Sequence preferences of a minibinder at the surface of a DUF4174 protein

The surface covered by this minibinder, on a DUF4174 domain-containing protein from Nonlabens ponticola, runs from a loop tryptophan flanked by charged residues to a patch of methionines and proline near the C terminus. All structures and binding effects described here are predictions drawn from computer-built interfaces, and none has been measured.

Target sequence: MKSILQTSLFFIFLITSSMTNAQSIEKHEWKERVLLIMEKESESSNTEKQIDLLLDNANGLKERQLVTYVISEKQAQKLDRANGKLVKTTNSDHLFYRYNKGNADFKVILIGLDGTVKNKYLEPVSTKKLFTIIDGMPMRKAEIKKGN

Starting binder sequence: MKLTLKEEDERTQKMYLSFREILDAAERDENVSEEEILELKKAYKRIHTKLFGNADIPESLRKKQ

The predicted pose of the binder on its target:
Amino acid sequence: MKSILQTSLFFIFLITSSMTNAQSIEKHEWKERVLLIMEKESESSNTEKQIDLLLDNANGLKERQLVTYVISEKQAQKLDRANGKLVKTTNSDHLFYRYNKGNADFKVILIGLDGTVKNKYLEPVSTKKLFTIIDGMPMRKAEIKKGN
Amino acid sequence: MKLTLKEEDERTQKMYLSFREILDAAERDENVSEEEILELKKAYKRIHTKLFGNADIPESLRKKQ
């Protein structure tokens, strides 16, 4: 009984470890840029404002391959830039603590193609400001030169 | 020989575009698993950091030297 239980726990651990590695934002590295919207409270008005600003230029998000997540302590949701809906993702609790160490009520984090933080904002940020930063990145300039 | 900022950016761009071609080919191949693609990305990140440091930074956010 105990060896069967230990064997089962071992397989569960292997499966869980694979799922954890596959579900981090690391899957976006070298393909998409990531915007994290950190909120402490659900249905934050700052989060709603930030989403409205982003959807006002959904084509600009798509052109720059910018994927957006809303992250709280309890869940992560991915913004579908085509329909404006938030879709719950799995295994996201670590992102809030990793990226909101100062425990801000609201924070926006821009992550580049290489997976590193490029800029941070403590209030809603316009797509004009975001796109100016992204368009100044060497890898974005290469994408534009190759084919826009 | 000292590289200008522009020349350093061009090296970063060339490496990224080359890697993206490899990545895109791997993603199109049905025999390459998602885990293998993640391993490829992680390995490239380590090497990229060693070769270029924190290179994909827009000019407006770079410190003047």

The 65-residue binder presents two helices and a trailing loop. On the first helix, Tyr16 lies against target Trp30, Leu113 and Met139 and hydrogen-bonds to Glu143. The second helix passes target Glu29 and Trp30, and the loop crosses target Lys118, Ile133 and Met137. Each mutant is made from, and compared with, the parent sequence, meaning the best design so far. Substitutions are always in the binder.

The Tyr16→Gln + Leu23→Met + Leu38→Phe mutant shows far poorer predicted binding. The original residues meet the target's Trp30 region, Lys31 and Ala22, respectively, whereas the mutant cannot be placed reliably. Losing the aromatic ring is a plausible cause, although its effect is not isolated.

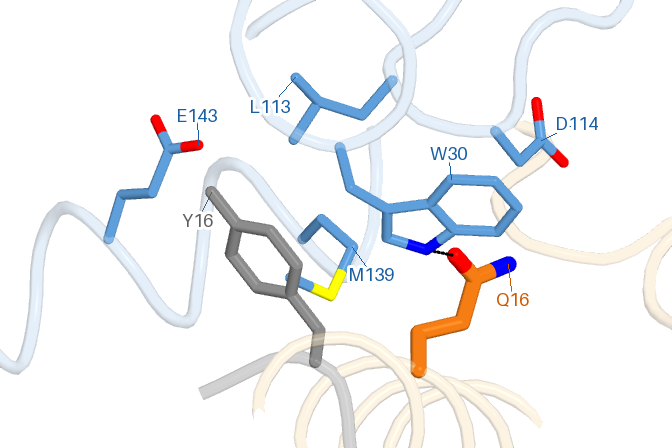
Tyr16→Gln is shown with the old side chain in gray, the new one in orange, and target residues including Trp30, Met139 and Glu143 in blue. In every panel, a dashed line is a polar contact in that particular model; a bond that most other predictions lack is treated as absent in the text.

Under Tyr16→Glu + Ser60→Gly + Arg62→Val, computed affinity moves sharply downward, and no dependable complex emerges. Binder Ser60 and Arg62 only graze the target, so suspicion falls on position 16, where a carboxylate would face nonpolar side chains and the like charge of target Glu143.

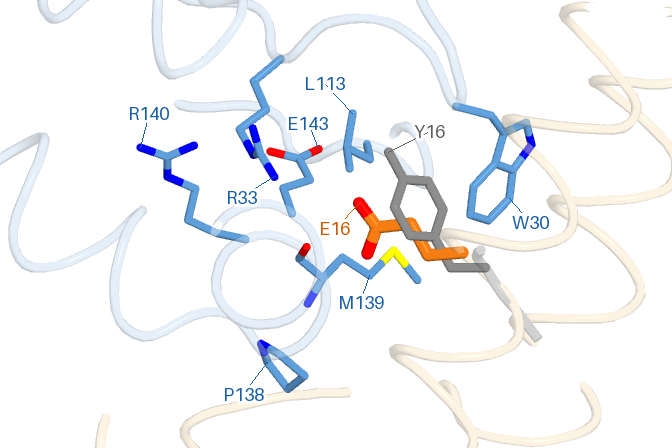
Tyr16→Glu is overlaid on the parent pose beside target Trp30, Met139 and Glu143.

The predicted affinity of Leu17→Arg + Lys45→Thr + Ala55→Glu comes out far behind that of the parent sequence, with an uncertain binding mode. On the second helix, Lys45 forms a salt bridge with target Glu29, rests on Trp30 and hydrogen-bonds to the Asp114 backbone. Threonine is probably too short to do the same.

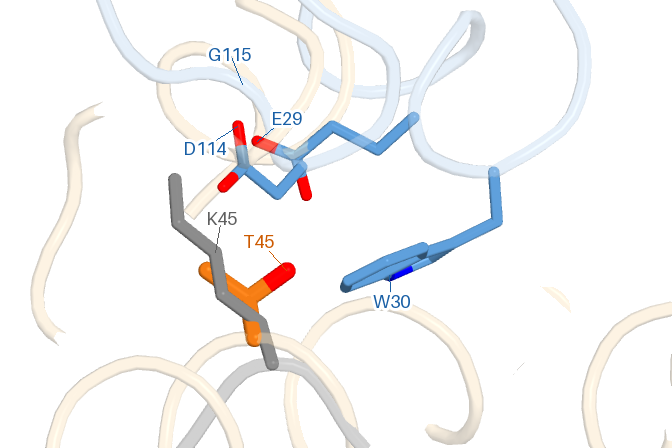
Lys45→Thr is overlaid on the parent pose near target Glu29, Trp30 and Asp114.

Adding Asp9→Asn + Leu23→Phe + Glu34→Arg is expected to make binding weaker. Position 9 stays on target Pro138 and position 34 stays clear of the interface, but position 23 shifts from target Lys31 to Trp30. Binder Phe19 and His48 lose their contact with that tryptophan, suggesting that the new ring disturbs the packing around it.

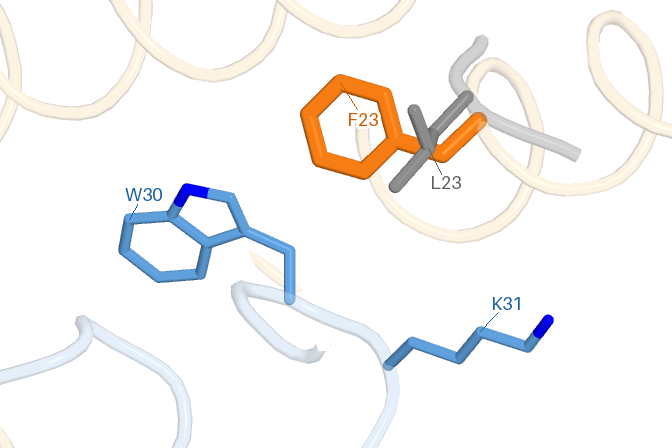
Leu23→Phe appears with target Trp30 and Lys31.

For Gln13→Arg + Lys45→Val + Ala55→Gln, comparison with the parent sequence predicts much worse binding. The mutant has no trustworthy pose to inspect. Valine cannot supply the salt bridge of binder Lys45, however, and arginine may upset the fit of Gln13 against target Pro138 and Ala142.

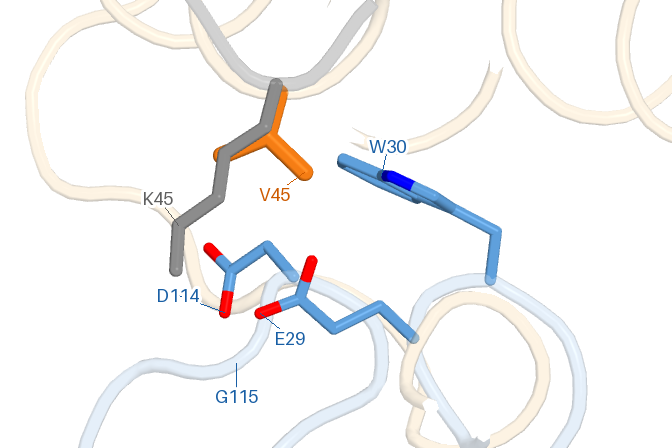
Lys45→Val is superimposed on the parent pose beside target Glu29, Trp30 and Asp114.

Engineered into the parent sequence, Glu27→Trp + Tyr44→Met + Ala55→Tyr greatly loosens modelled binding. Binder Trp27 still touches target Lys31 but forfeits the salt bridge, Met44 stays on target Trp30, and Tyr55 finds no lasting partner. Binder Lys41 and Lys45 also lose interactions with Trp30, which may add to the cost.

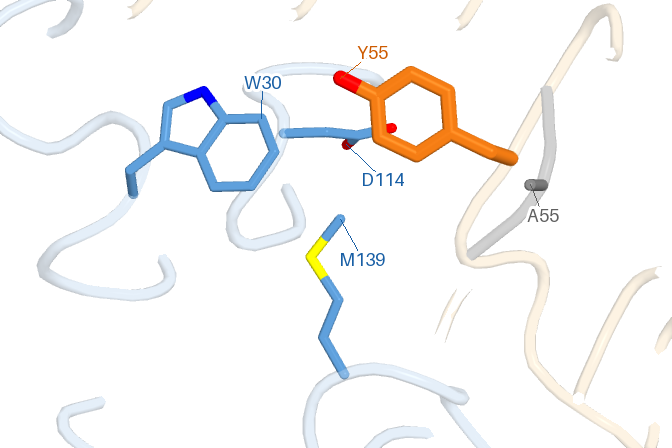
Ala55→Tyr is shown with target Trp30, Asp114 and Met139.

The Leu38→Lys + Lys41→Gln + Lys45→Phe mutant shows much poorer computed binding. Position 38 leaves target Ala22, and position 41 trades its bonds to target Lys27 and Trp30 for one to the Glu29 backbone. Phe45 lies against target Trp30, Asp114 and Thr116, but this packing apparently fails to repay the lost polar interactions.

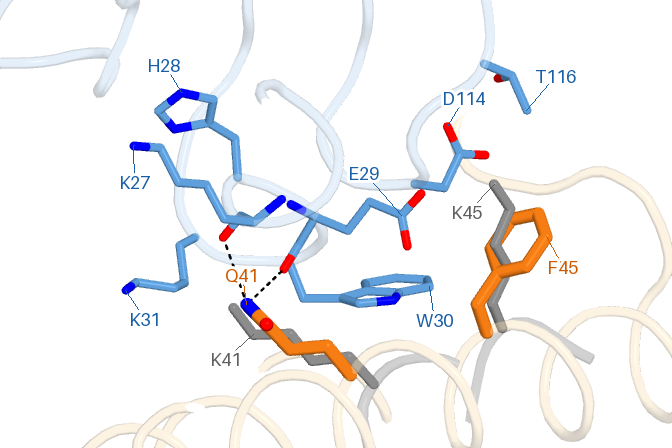
Lys45→Phe and Lys41→Gln appear near target Glu29, Trp30 and Asp114.

Under Asp29→Val + Lys42→Arg + Asp56→Ala, predicted affinity falls steeply, and the binder's placement becomes doubtful. In the parent's trailing loop, Asp56 rests on target Met137 and Met139, hydrogen-bonds to the Met139 backbone, and bonds to Lys118 through its own backbone. Alanine lacks the carboxylate that likely secures this arrangement.

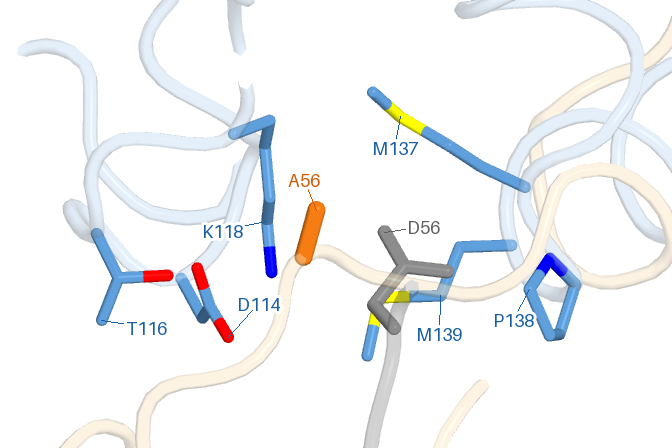
Asp56→Ala is overlaid on the parent pose near target Lys118, Met137 and Met139.

Set against the parent sequence, Leu38→Phe + Asp56→Asn + Arg62→Gln comes out far behind in modelled affinity, again without a reliable pose. Asparagine keeps the size of aspartate, which hints that charge matters at position 56. The bulkier residue at position 38, formerly against target Ala22, could also contribute.

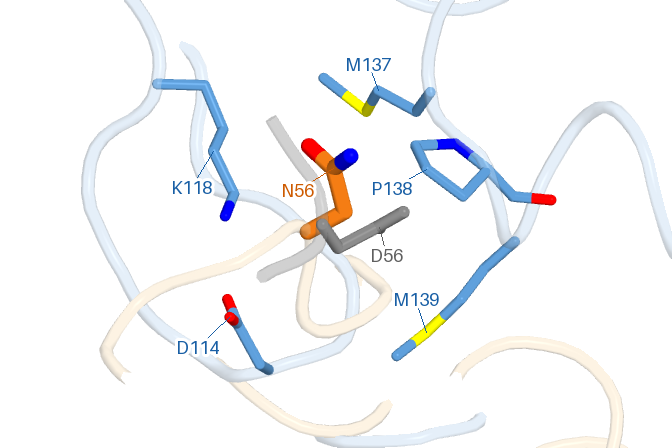
Asp56→Asn is superimposed on the parent pose beside target Lys118, Met137 and Met139.

Introducing Phe19→Trp + Lys41→Gly + Asp56→His is expected to make binding far weaker. Binder Trp19 keeps the packing on target Trp30 and adds a hydrogen bond to its backbone. Gly41 and His56 both disengage from the target, however, and these losses seem to outweigh the gain.

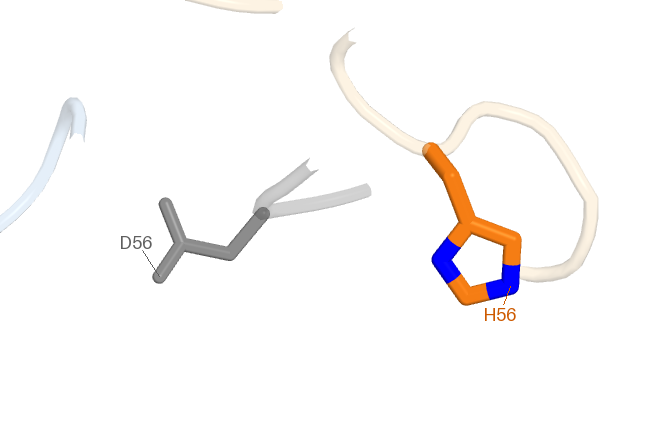
Asp56→His is shown with the parent binder laid onto the new pose and no target residue close enough to draw.

With Phe19→Ile + Lys42→Arg + Arg62→Lys, predicted binding is about equivalent, and the parent sequence is retained. Binder Arg42 preserves the salt bridge to target Glu26 and adds packing there, while Ile19 loses touch with target Trp30. Either the Phe19 contact is dispensable or other changes offset its loss.

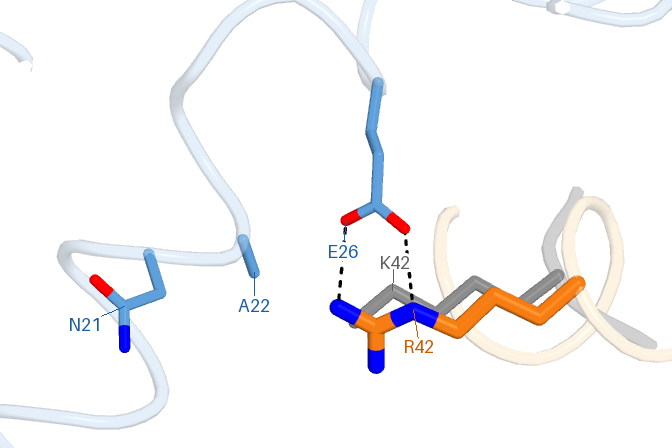
Lys42→Arg appears with target Asn21, Ala22 and Glu26.

Built into the parent sequence, Leu23→Met + Ala55→Asn + Asp56→Glu loosens computed binding. Glu56 reproduces the contacts of aspartate, consistent with a preference for an acid there. The decline may instead arise near target Trp30, where binder Met23 moves in and Lys41 loses its backbone hydrogen bond.

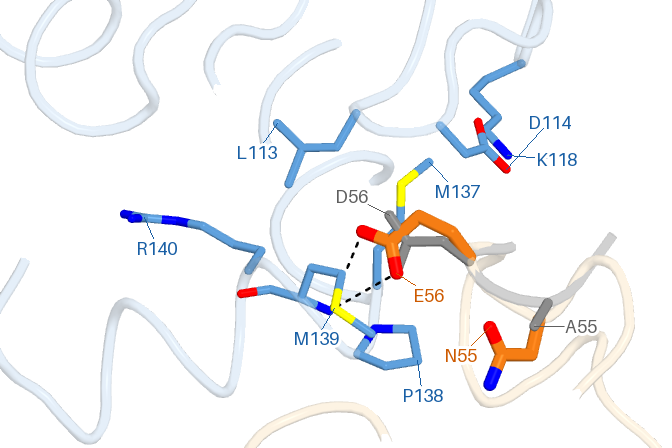
Asp56→Glu and Ala55→Asn are shown beside target Lys118, Pro138 and Met139.

The Lys45→His + Pro58→Leu + Ser60→Val mutant shows far poorer predicted binding and no well-defined complex. Histidine is shorter than lysine and mostly uncharged, so it probably cannot keep the salt bridge to target Glu29. Leucine also replaces a rigid proline that sits on target Ile133, Gly136 and Met137.

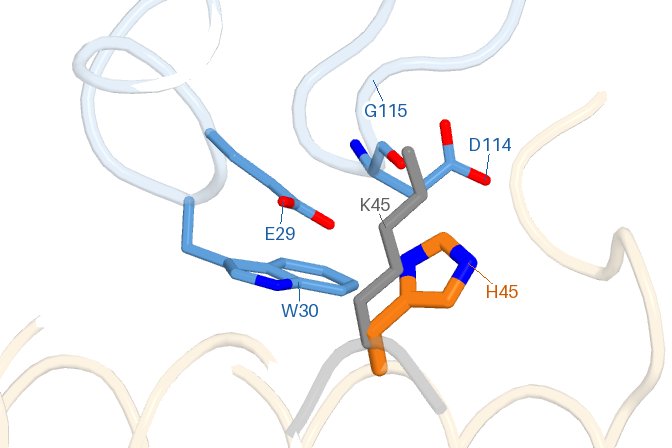
Lys45→His appears near target Glu29, Trp30 and Asp114.

Under Thr12→Ile + Asn54→Asp + Ile57→Pro, modelled affinity moves downward. Binder Ile12 extends its packing from target Met139 to Pro138, while Asp54 and Pro57 make little or no contact. Binder Gln13 switches its hydrogen bond from the target's Pro138 backbone to Lys145. These changes do not clearly explain the decline.

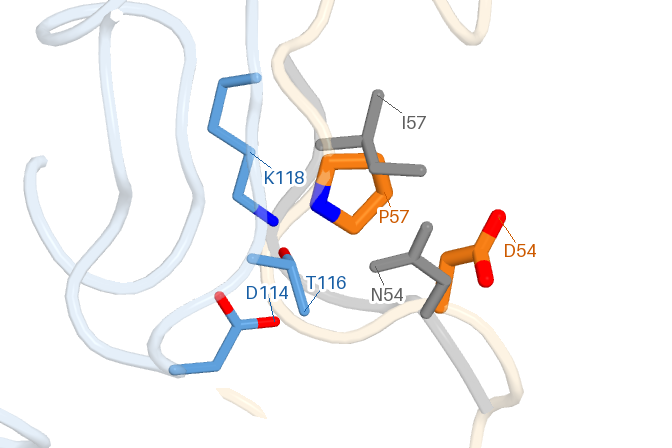
Ile57→Pro and Asn54→Asp are shown with target Asp114, Thr116 and Lys118.

Adding Asp9→Leu + Arg20→Gln + Asp56→Tyr is predicted to make binding much weaker, leaving the pose unresolved. A large neutral ring seems a poor replacement for the carboxylate at the target's Met139 backbone, although position 9, which meets target Pro138, may share responsibility.

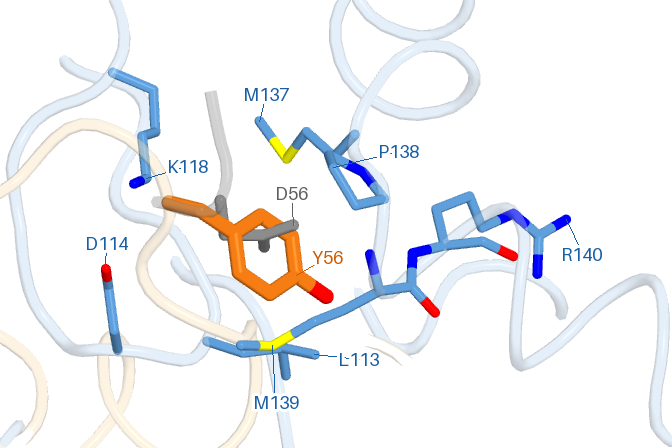
Asp56→Tyr is overlaid on the parent pose near target Lys118, Met137 and Met139.

The computed affinity of Leu17→Pro + Lys41→Tyr + Ile57→Glu trails far behind that of the parent sequence, and no credible docking remains. Proline may distort the first helix where Leu17 meets target Ala142, and tyrosine may be too bulky for the site of Lys41 beside target Trp30.

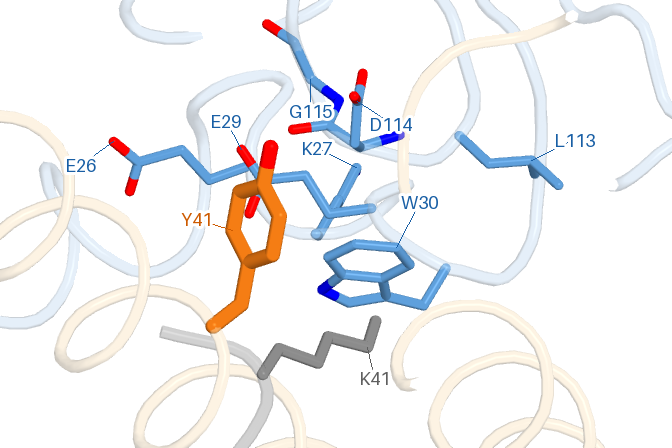
Lys41→Tyr is superimposed on the parent pose beside target Lys27, Glu29 and Trp30.

For Gln13→Glu + Tyr44→Phe + His48→Met, the prediction is roughly unchanged binding, so the parent sequence stands. Glu13 exchanges a hydrogen bond to target Pro138 for a salt bridge with Lys145, and Met48 largely withdraws. Phe44 still rests on target Trp30, suggesting that the tyrosine hydroxyl is not essential.

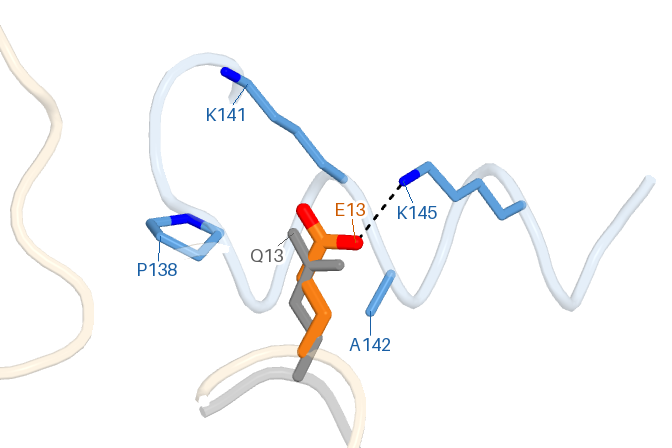
Gln13→Glu appears with target Pro138, Ala142 and Lys145.

Engineered into the parent sequence, Thr12→Ile + Leu51→Val + Ala55→Ser tightens predicted binding, and all three substitutions are carried forward. Ile12 offers target Met139 a more hydrophobic partner, Val51 remains off the interface, and position 55 gains a hydrogen bond from its backbone to target Lys118. Better seating of the loop may help, but no substitution is isolated, and Ile12 also occurs in an earlier unfavorable combination.

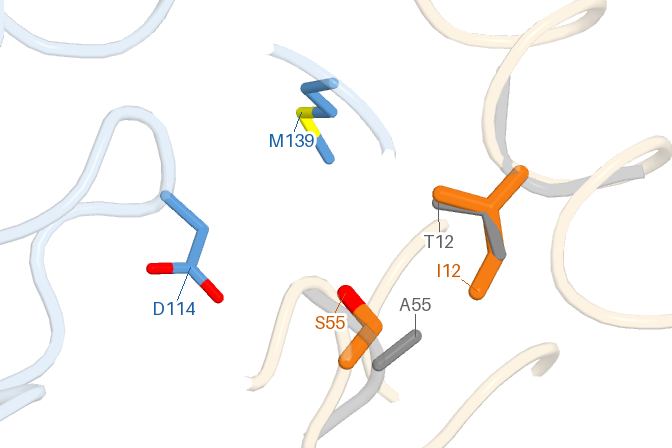
Ala55→Ser and Thr12→Ile are shown with target Asp114 and Met139.

The Glu8→Arg + Lys41→Ser + Ile57→Glu mutant shows better predicted binding than this new parent sequence and replaces it. Arg8 makes no steady contact, and Glu57, like isoleucine, only brushes the target. Ser41 gives up lysine's packing and its bond to target Lys27 but keeps the backbone hydrogen bond to Trp30. Binder Tyr16 and Leu23 gain packing on target Glu143 and Trp30, respectively, and a like-charge approach between binder Arg20 and target Lys31 disappears. The smaller residue may let the helices settle more comfortably.

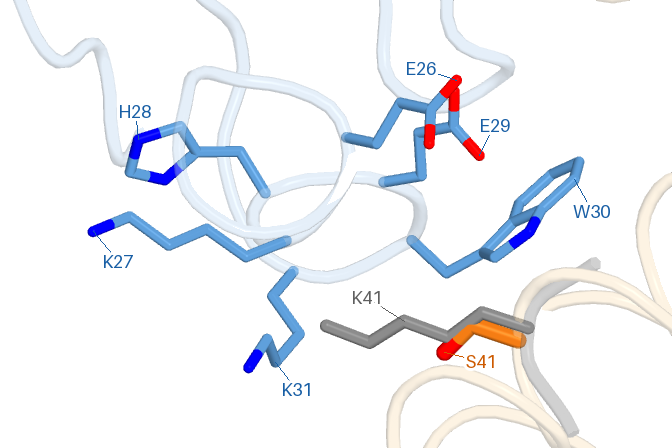
Lys41→Ser appears beside target Lys27, Glu29, Trp30 and Lys31.

The best design overall therefore carries Glu8→Arg + Thr12→Ile + Lys41→Ser + Leu51→Val + Ala55→Ser + Ile57→Glu. It is predicted to bind far better than the starting sequence, through a confidently modelled interface.

Final binder sequence: MKLTLKERDERIQKMYLSFREILDAAERDENVSEEEILELSKAYKRIHTKVFGNSDEPESLRKKQ

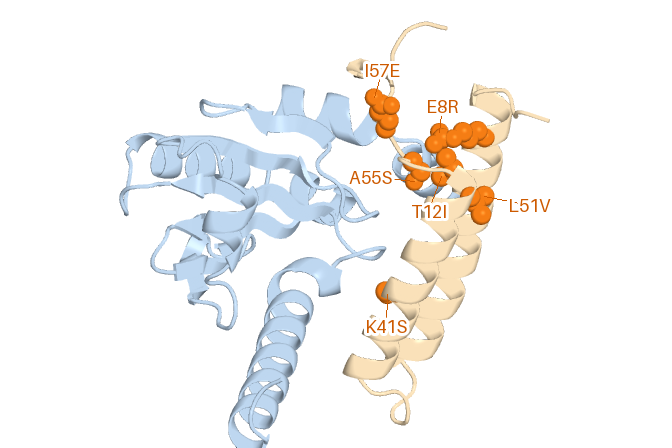
The whole final complex shows the target in pale blue and the binder in pale orange, with side chains that differ from the start as orange spheres.

Because the substitutions come in groups, the preferences at individual positions remain inferences. The predictions most consistently favor three binder anchors: a tyrosine at position 16 against target Leu113, Met139 and Glu143, a lysine at position 45 spanning target Glu29, Trp30 and Asp114, and an aspartate at position 56 bonded to the target's Met139 backbone. Every mutant altering one of them fares worse, although glutamate at position 56 preserves the contacts and accompanies a smaller loss.

Around these anchors, the favored design places isoleucine at position 12 on target Met139, leucine at 23 and an aromatic ring at 44 beside target Trp30, glutamate at 27 opposite target Lys31, and proline at 58 on target Ile133 and Met137. Serines at positions 41 and 55 accommodate backbone hydrogen bonds to target Trp30 and Lys118, while binder positions 13, 19, 42 and 48 appear to allow some variation. The predictions argue against removing the ring at position 16, neutralizing positions 45 or 56, crowding target Trp30 with aromatic residues at 23 or 41, and placing proline within the first helix.